# Mutating a minibinder against an archaeal glutaredoxin domain protein

The target is a glutaredoxin domain-containing protein from a Candidatus Bathyarchaeota archaeon, and the sequence used may represent just one domain. Its site comprises a short helix, the neighbouring loops and a nearby glutamate. The binder is an 84-residue minibinder.

Target sequence: MKHCASSPSFACGRREGLSVLTIYTTENCSRCQMLKEWLKSKGAEFEEKSLDDSEVMADLIVRNIYILSAPALEVDGKVYEEETLFQSETLNEEFLSKILEEKIRNER

Starting binder: LRLRFSLEQILRLFEKIKEKIKKKTKSLSGAARRAFEEILEELKRRLKLHIDHPPPHLFDPKDILKIFKKNIKKFKKKILKLIN

Folding the sequences together gives this model.
Amino acid sequence: MKHCASSPSFACGRREGLSVLTIYTTENCSRCQMLKEWLKSKGAEFEEKSLDDSEVMADLIVRNIYILSAPALEVDGKVYEEETLFQSETLNEEFLSKILEEKIRNER
Amino acid sequence: LRLRFSLEQILRLFEKIKEKIKKKTKSLSGAARRAFEEILEELKRRLKLHIDHPPPHLFDPKDILKIFKKNIKKFKKKILKLIN
């Protein structure tokens, strides 16, 4: 799939970026599922971490990151919160696509 | 989806934060480590006040995270001044 498109030799980026995406989720979260399915449809690899886990929340807090709602998405150390990831009831696909394109461009 | 904290989660979160910051400060000078410990005791005291004298929304993560945010911010400012 070359929609990684002007992809260089190595990092098509669809299956593996050098940096990992992390989605922060909670139980019973339909928006979390929407985001995961969208990322999978783009071939993005990601880790999932639960905000119900005190270890996860502590890691975020010591990094001065304070998440109040799920989902949130971390890309290269920057965390985007639910209100940025969604427009009304749908994913902000234009924004998310730009994030993925920038991530691919920054890979080594 | 808005998050919610149980009392157990709040207490466990405090202990995890204490452990993580203690690990980060192992290489710091004794003065910086002592300043960190003072801020942790103040954080514990403020959390205790919220738990022991609750507003009705004790489990609202916004209030708890605000307490963590303020105290960690003070810690970072103090440590930065002490090490460089």

The site's helix runs from Ser54 to Val62, and its loops include Thr26 to Cys29, Leu51 and Tyr66 to Ala70. All structures and outcomes here are computational predictions, not experimental measurements. Every mutation is in the binder, and each mutant is compared with the working design, the best found so far, initially the starting binder.

## Arginine 2 to glycine, phenylalanine 5 to aspartate, isoleucine 17 to valine

These mutations are expected to reduce affinity sharply, and the mutant cannot be placed reliably on the target. Binder Arg2 is peripheral, but Phe5 covers target Met57 and Ile17 meets target Ala58 and Ile61. Introducing charge and removing bulk plausibly weakens this hydrophobic contact.

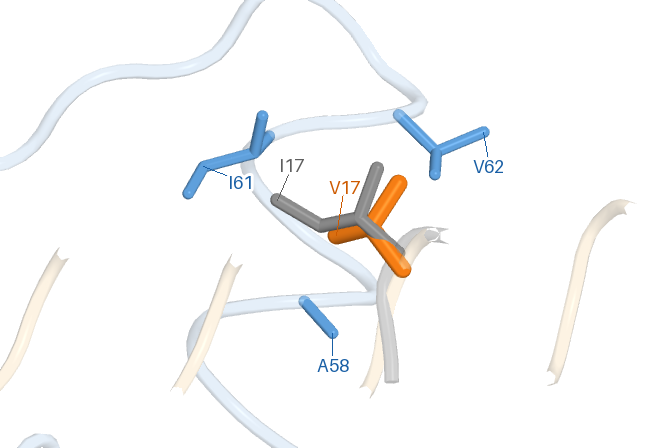
Isoleucine 17 to valine beside target Ala58, Ile61 and Val62, with the old side chain gray, the new one orange and target residues blue. Throughout, dashed lines are the polar contacts of just the one model drawn; a bond that most other predictions lack is treated as absent in the text.

## Leucine 1 to phenylalanine, leucine 13 to glutamate, lysine 20 to leucine

The mutant ranks far lower, with no dependable pose. In the working design, Leu1 rests on target Thr26 and Cys29, Leu13 on target Met57, Ala58 and Ile61, and Lys20 forms salt bridges with target Glu55 and Asp59. Glutamate probably suits the nonpolar patch poorly, and leucine cannot pair with acids.

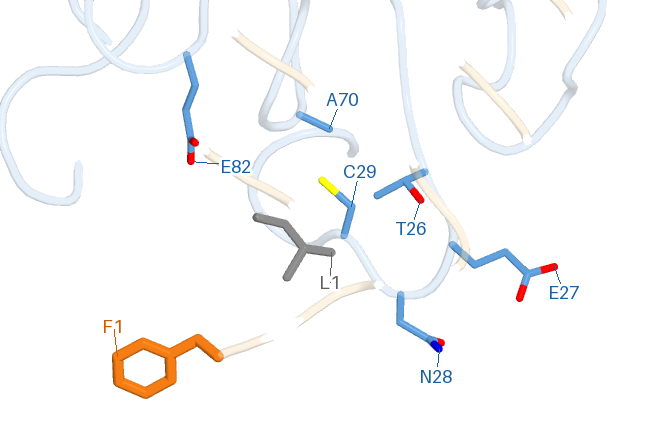
Leucine 1 to phenylalanine, overlaid on the working design's pose, near target Thr26, Cys29 and Ala70.

## Lysine 20 to leucine, leucine 65 to isoleucine

A large loss is predicted, and the binding mode becomes uncertain. Besides removing the lysine's charge, this pair puts a β-branched side chain where binder Leu65 meets target Ile61 and Tyr66. Either change could be responsible.

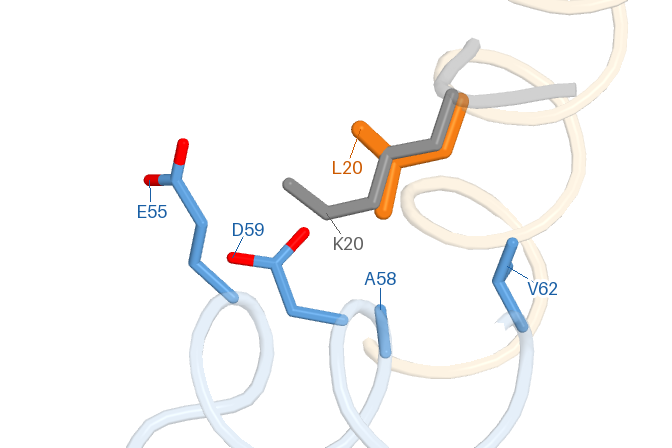
Lysine 20 to leucine beside target Glu55, Ala58, Asp59 and Val62.

## Leucine 3 to alanine, leucine 65 to threonine

By the model, this mutant is much less likely to bind and has no settled position. Binder Leu3 lies among target Thr26, Leu51, Leu68 and Ser69, with a backbone hydrogen bond to Leu68. Alanine would leave much of that space empty, while threonine offers less nonpolar surface to target Ile61.

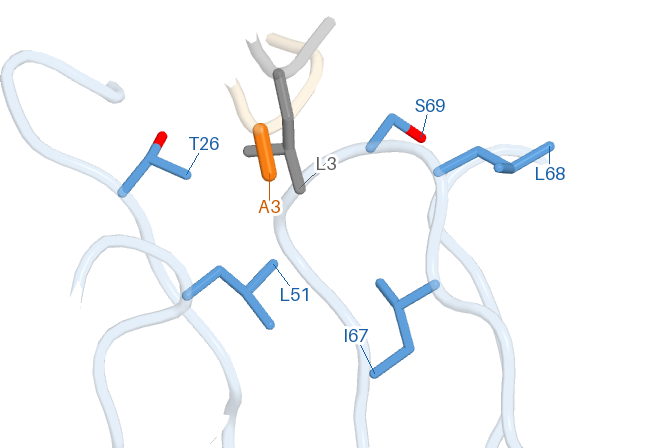
Leucine 3 to alanine near target Thr26, Leu51, Leu68 and Ser69.

## Leucine 1 to valine, leucine 3 to arginine

The pair is predicted to be very harmful, leaving no trustworthy complex. Valine shortens the binder's reach toward target Thr26 and Cys29, and arginine brings charge toward target Leu51 and Leu68. Both may loosen the grip of the binder's N-terminus.

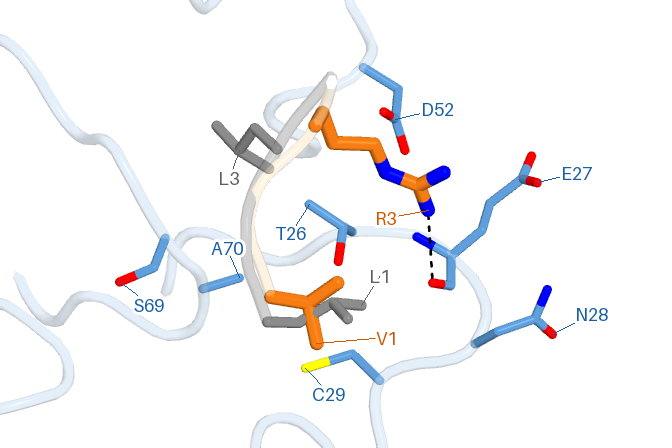
Leucine 1 to valine and leucine 3 to arginine near target Thr26, Cys29, Asp52 and Ser69.

## Leucine 1 to phenylalanine, arginine 12 to tyrosine, lysine 20 to glutamine

Affinity is expected to fall steeply, and no convincing pose emerges. Binder Arg12 only grazes target Ser54, so the other positions are likelier causes. A rigid ring may fit poorly beside target Cys29, and neutral glutamine cannot replace the lysine's salt bridges.

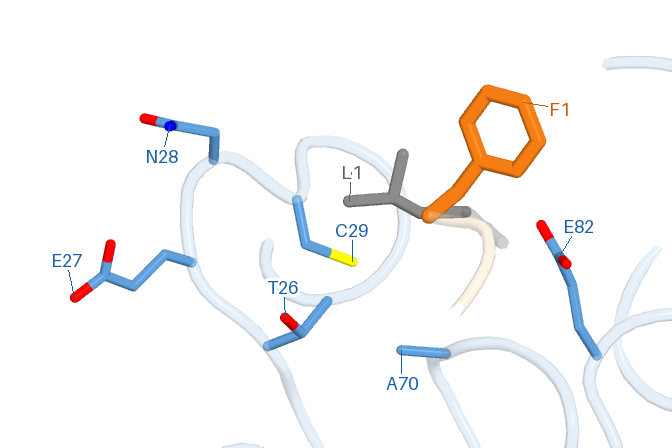
Leucine 1 to phenylalanine near target Thr26, Cys29, Ala70 and Glu82.

## Leucine 1 to glutamine, leucine 3 to lysine, arginine 12 to tyrosine

This combination ranks far below the working design, and its placement is unresolved. Both N-terminal leucines become polar, which probably undermines their packing against the target loops around Thr26 and Leu68. The tyrosine's contribution cannot be separated.

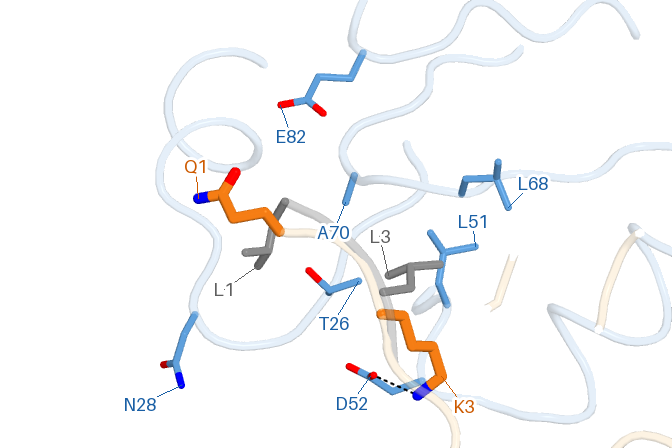
Leucine 1 to glutamine and leucine 3 to lysine near target Thr26, Leu51, Leu68 and Ala70.

## Arginine 2 to tyrosine, lysine 16 to arginine, lysine 20 to glutamine

The predicted loss is large, with no reliable arrangement of the two chains. Binder Lys16 lies against target Ser54 and forms a salt bridge with Glu55. Arginine preserves that charge, so neutralising position 20 is a plausible cause, though the other mutations may contribute.

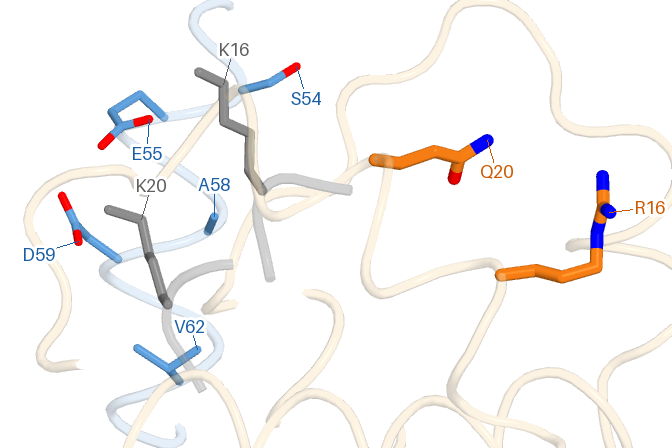
Lysine 16 to arginine and lysine 20 to glutamine, overlaid on the working design's pose, near target Ser54, Glu55 and Asp59.

## Leucine 1 to asparagine, lysine 62 to arginine, phenylalanine 68 to isoleucine

The mutant is less likely to bind, by the model, and its pose is doubtful. Binder Lys62 only brushes target Leu68, and arginine is a conservative replacement. The loss more likely reflects reduced nonpolar contact, at target Thr26 and Cys29 or where binder Phe68 meets target Ile61.

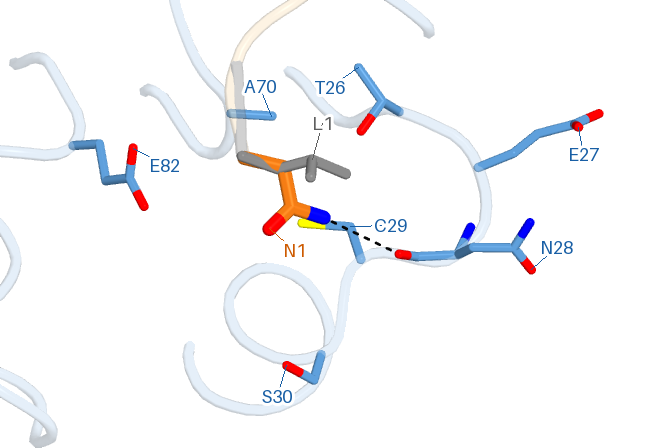
Leucine 1 to asparagine near target Thr26, Cys29, Ala70 and Glu82.

## Leucine 3 to phenylalanine, phenylalanine 68 to tyrosine, isoleucine 72 to tyrosine

Together these are expected to reduce affinity greatly, and no credible pose remains. Binder Phe68 and Ile72 both lean on target Ile61, while Leu3 sits between target loops. All three replacements are larger, so crowding is a possible explanation.

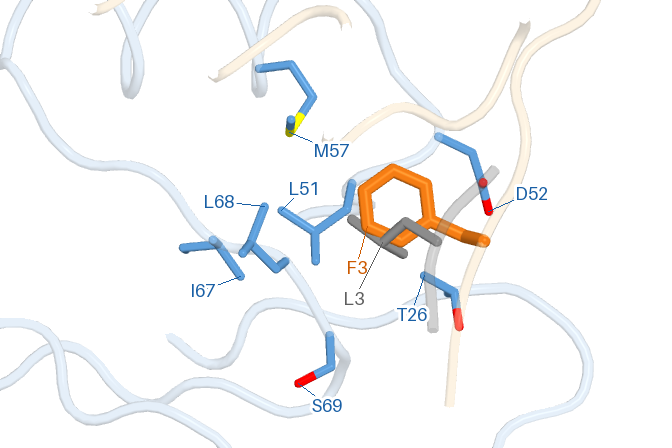
Leucine 3 to phenylalanine near target Thr26, Leu51, Leu68 and Ser69.

## Arginine 12 to asparagine, phenylalanine 68 to tyrosine

This mutant ranks lower. Binder Asn12 sits more closely against target Ser54, and Tyr68 reaches target Tyr66 while keeping Ile61. However, binder Ile72 loses its contact with Ile61. The added hydroxyl may disturb local packing, but the contacts do not clearly explain the result.

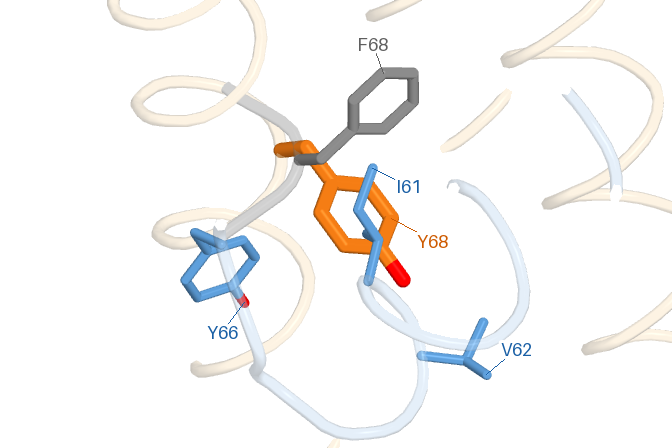
Phenylalanine 68 to tyrosine beside target Ile61, Val62 and Tyr66.

## Leucine 13 to tryptophan, lysine 16 to glutamine, lysine 20 to tyrosine

The model makes binding far less likely and cannot settle on a pose. Both lysines facing target Glu55 and Asp59 lose their charge. Tryptophan may also be too large for the space that binder Leu13 occupies against target Met57, Ala58 and Ile61.

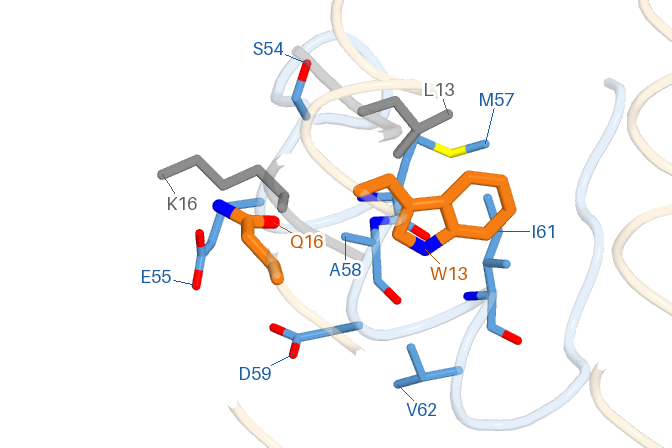
Leucine 13 to tryptophan and lysine 16 to glutamine, overlaid on the working design's pose, near target Glu55, Met57, Ala58 and Ile61.

## Isoleucine 17 to serine, isoleucine 72 to tryptophan

A severe loss is predicted, with the binder's position left uncertain. Both isoleucines touch target Ile61. Serine removes nonpolar surface on one side and tryptophan adds considerable bulk on another, and either could spoil the fit.

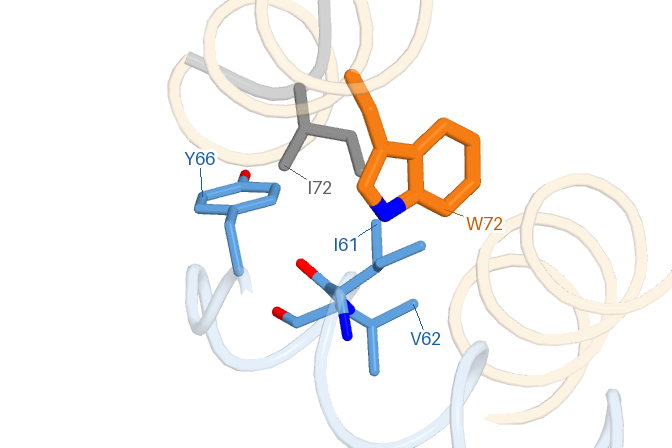
Isoleucine 72 to tryptophan, overlaid on the working design's pose, near target Ile61, Val62 and Tyr66.

## Arginine 2 to proline, proline 54 to asparagine

These mutations are expected to enhance affinity greatly, and both enter the working design. Binder Pro2, like the arginine, only skims target Leu68 and Ser69, and binder position 54 has no persistent target contact before or after. Binder Leu65 does gain contact with target Leu68, but that hardly explains so large a change. Proline may stiffen the segment between Leu1 and Leu3, or asparagine may relax its own loop.

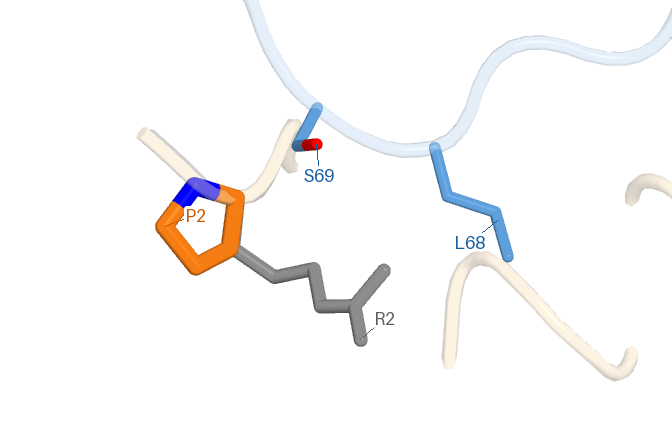
Arginine 2 to proline beside target Leu68 and Ser69.

## Isoleucine 17 to phenylalanine, serine 27 to glycine, leucine 65 to phenylalanine

The set is predicted to be helpful and is carried forward. Binder Phe65 keeps the leucine's contacts with target Ile61, Tyr66 and Leu68 and adds Met57 and Ile67. Binder Phe17 retains target Ile61 and exchanges Ala58 for Val62, which binder Lys24 now also touches. Position 27 makes no lasting target contact as either residue. The rings probably cover the hydrophobic surface more completely, although neither is tested alone.

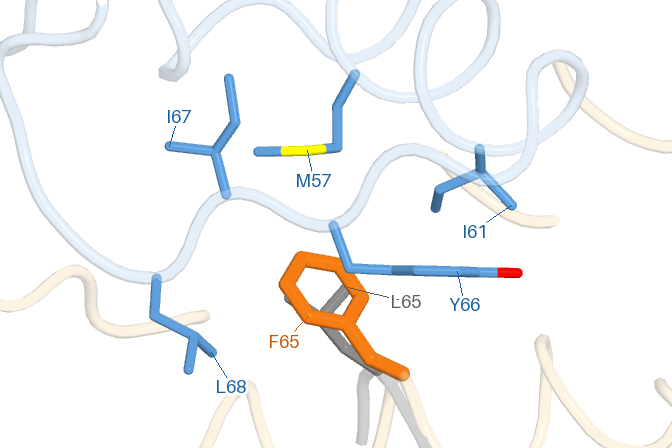
Leucine 65 to phenylalanine among target Met57, Ile61, Tyr66, Ile67 and Leu68.

## Glutamine 9 to lysine, glutamate 42 to aspartate, lysine 69 to glutamine

These mutations are predicted to be harmless but bring no clear gain, so they are not kept. Binder Gln9 only grazes target Asp52 and Ser54, whereas Lys9 hydrogen bonds to the backbone of target Leu51. Binder Phe5 meanwhile loses target Met57, perhaps offsetting that bond. Gln69 rests on target Tyr66 as the lysine does, and position 42 stays off the interface.

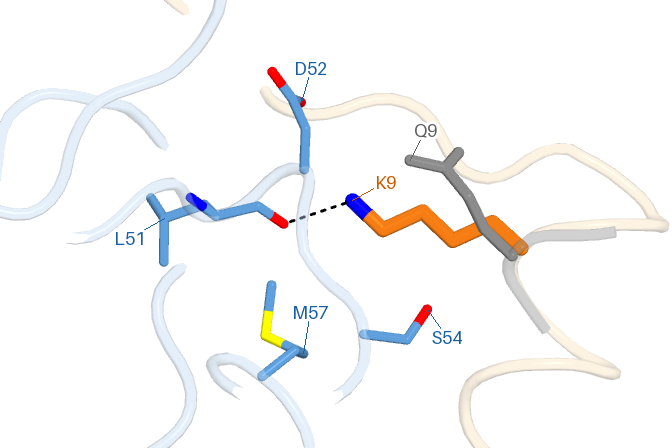
Glutamine 9 to lysine near target Leu51, Asp52, Ser54 and Met57.

## Leucine 1 to glycine, phenylalanine 5 to methionine, phenylalanine 17 to leucine

The mutant ranks below the working design. Binder Gly1 keeps the backbone hydrogen bonds to target Ala70 and Glu82 but loses the packing on Thr26 and Cys29. Met5 does not hold target Met57, and Leu17 trades target Val62 for Ala58. Although binder Pro61 gains target Leu68, binder Phe65 loses target Ile67 and binder Phe68 loses target Ile61. Thinner hydrophobic packing is the likely cause.

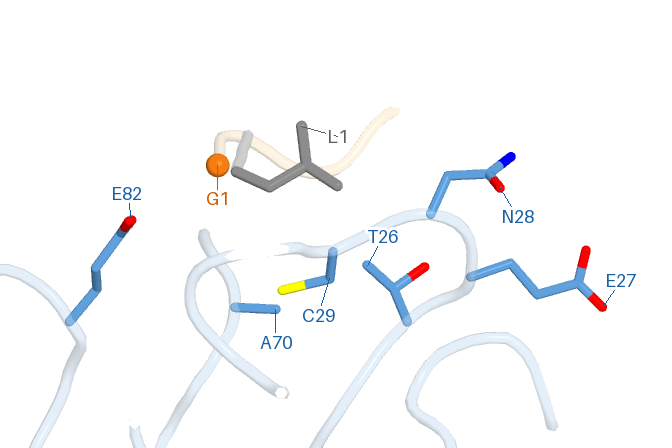
Leucine 1 to glycine near target Thr26, Cys29, Ala70 and Glu82.

## The final design and the target's preferences

The best design carries arginine 2 to proline, isoleucine 17 to phenylalanine, serine 27 to glycine, proline 54 to asparagine and leucine 65 to phenylalanine. It ranks far above the start, and its interface is modelled with confidence.

Final binder: LPLRFSLEQILRLFEKFKEKIKKKTKGLSGAARRAFEEILEELKRRLKLHIDHNPPHLFDPKDIFKIFKKNIKKFKKKILKLIN

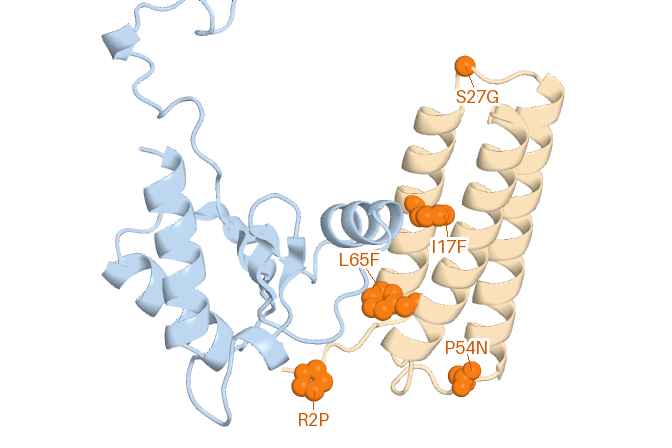
The final complex, with the target pale blue, the binder pale orange and side chains that differ from the start as orange spheres.

Because every mutant combines changes, preferences at single positions remain inferences. The predictions favor broad hydrophobic coverage of target Met57, Ile61, Val62 and Tyr66 to Leu68, supplied by binder Leu13 and phenylalanines at 5, 17, 65 and 68. They also favor leucines at binder positions 1 and 3, which pack on the target loops while their backbone bonds to Ala70, Glu82 and Leu68. Proline between them is favored together with asparagine at binder position 54.

At the acidic edge, the predictions favor binder lysines at 16 and 20, facing target Glu55 and Asp59. Binder positions 9, 42 and 69 appear more tolerant. The changes to avoid, by the model, are neutralising Lys20, putting small or polar residues at the hydrophobic contacts, and adding larger rings at binder positions 1, 3, 13, 68 or 72.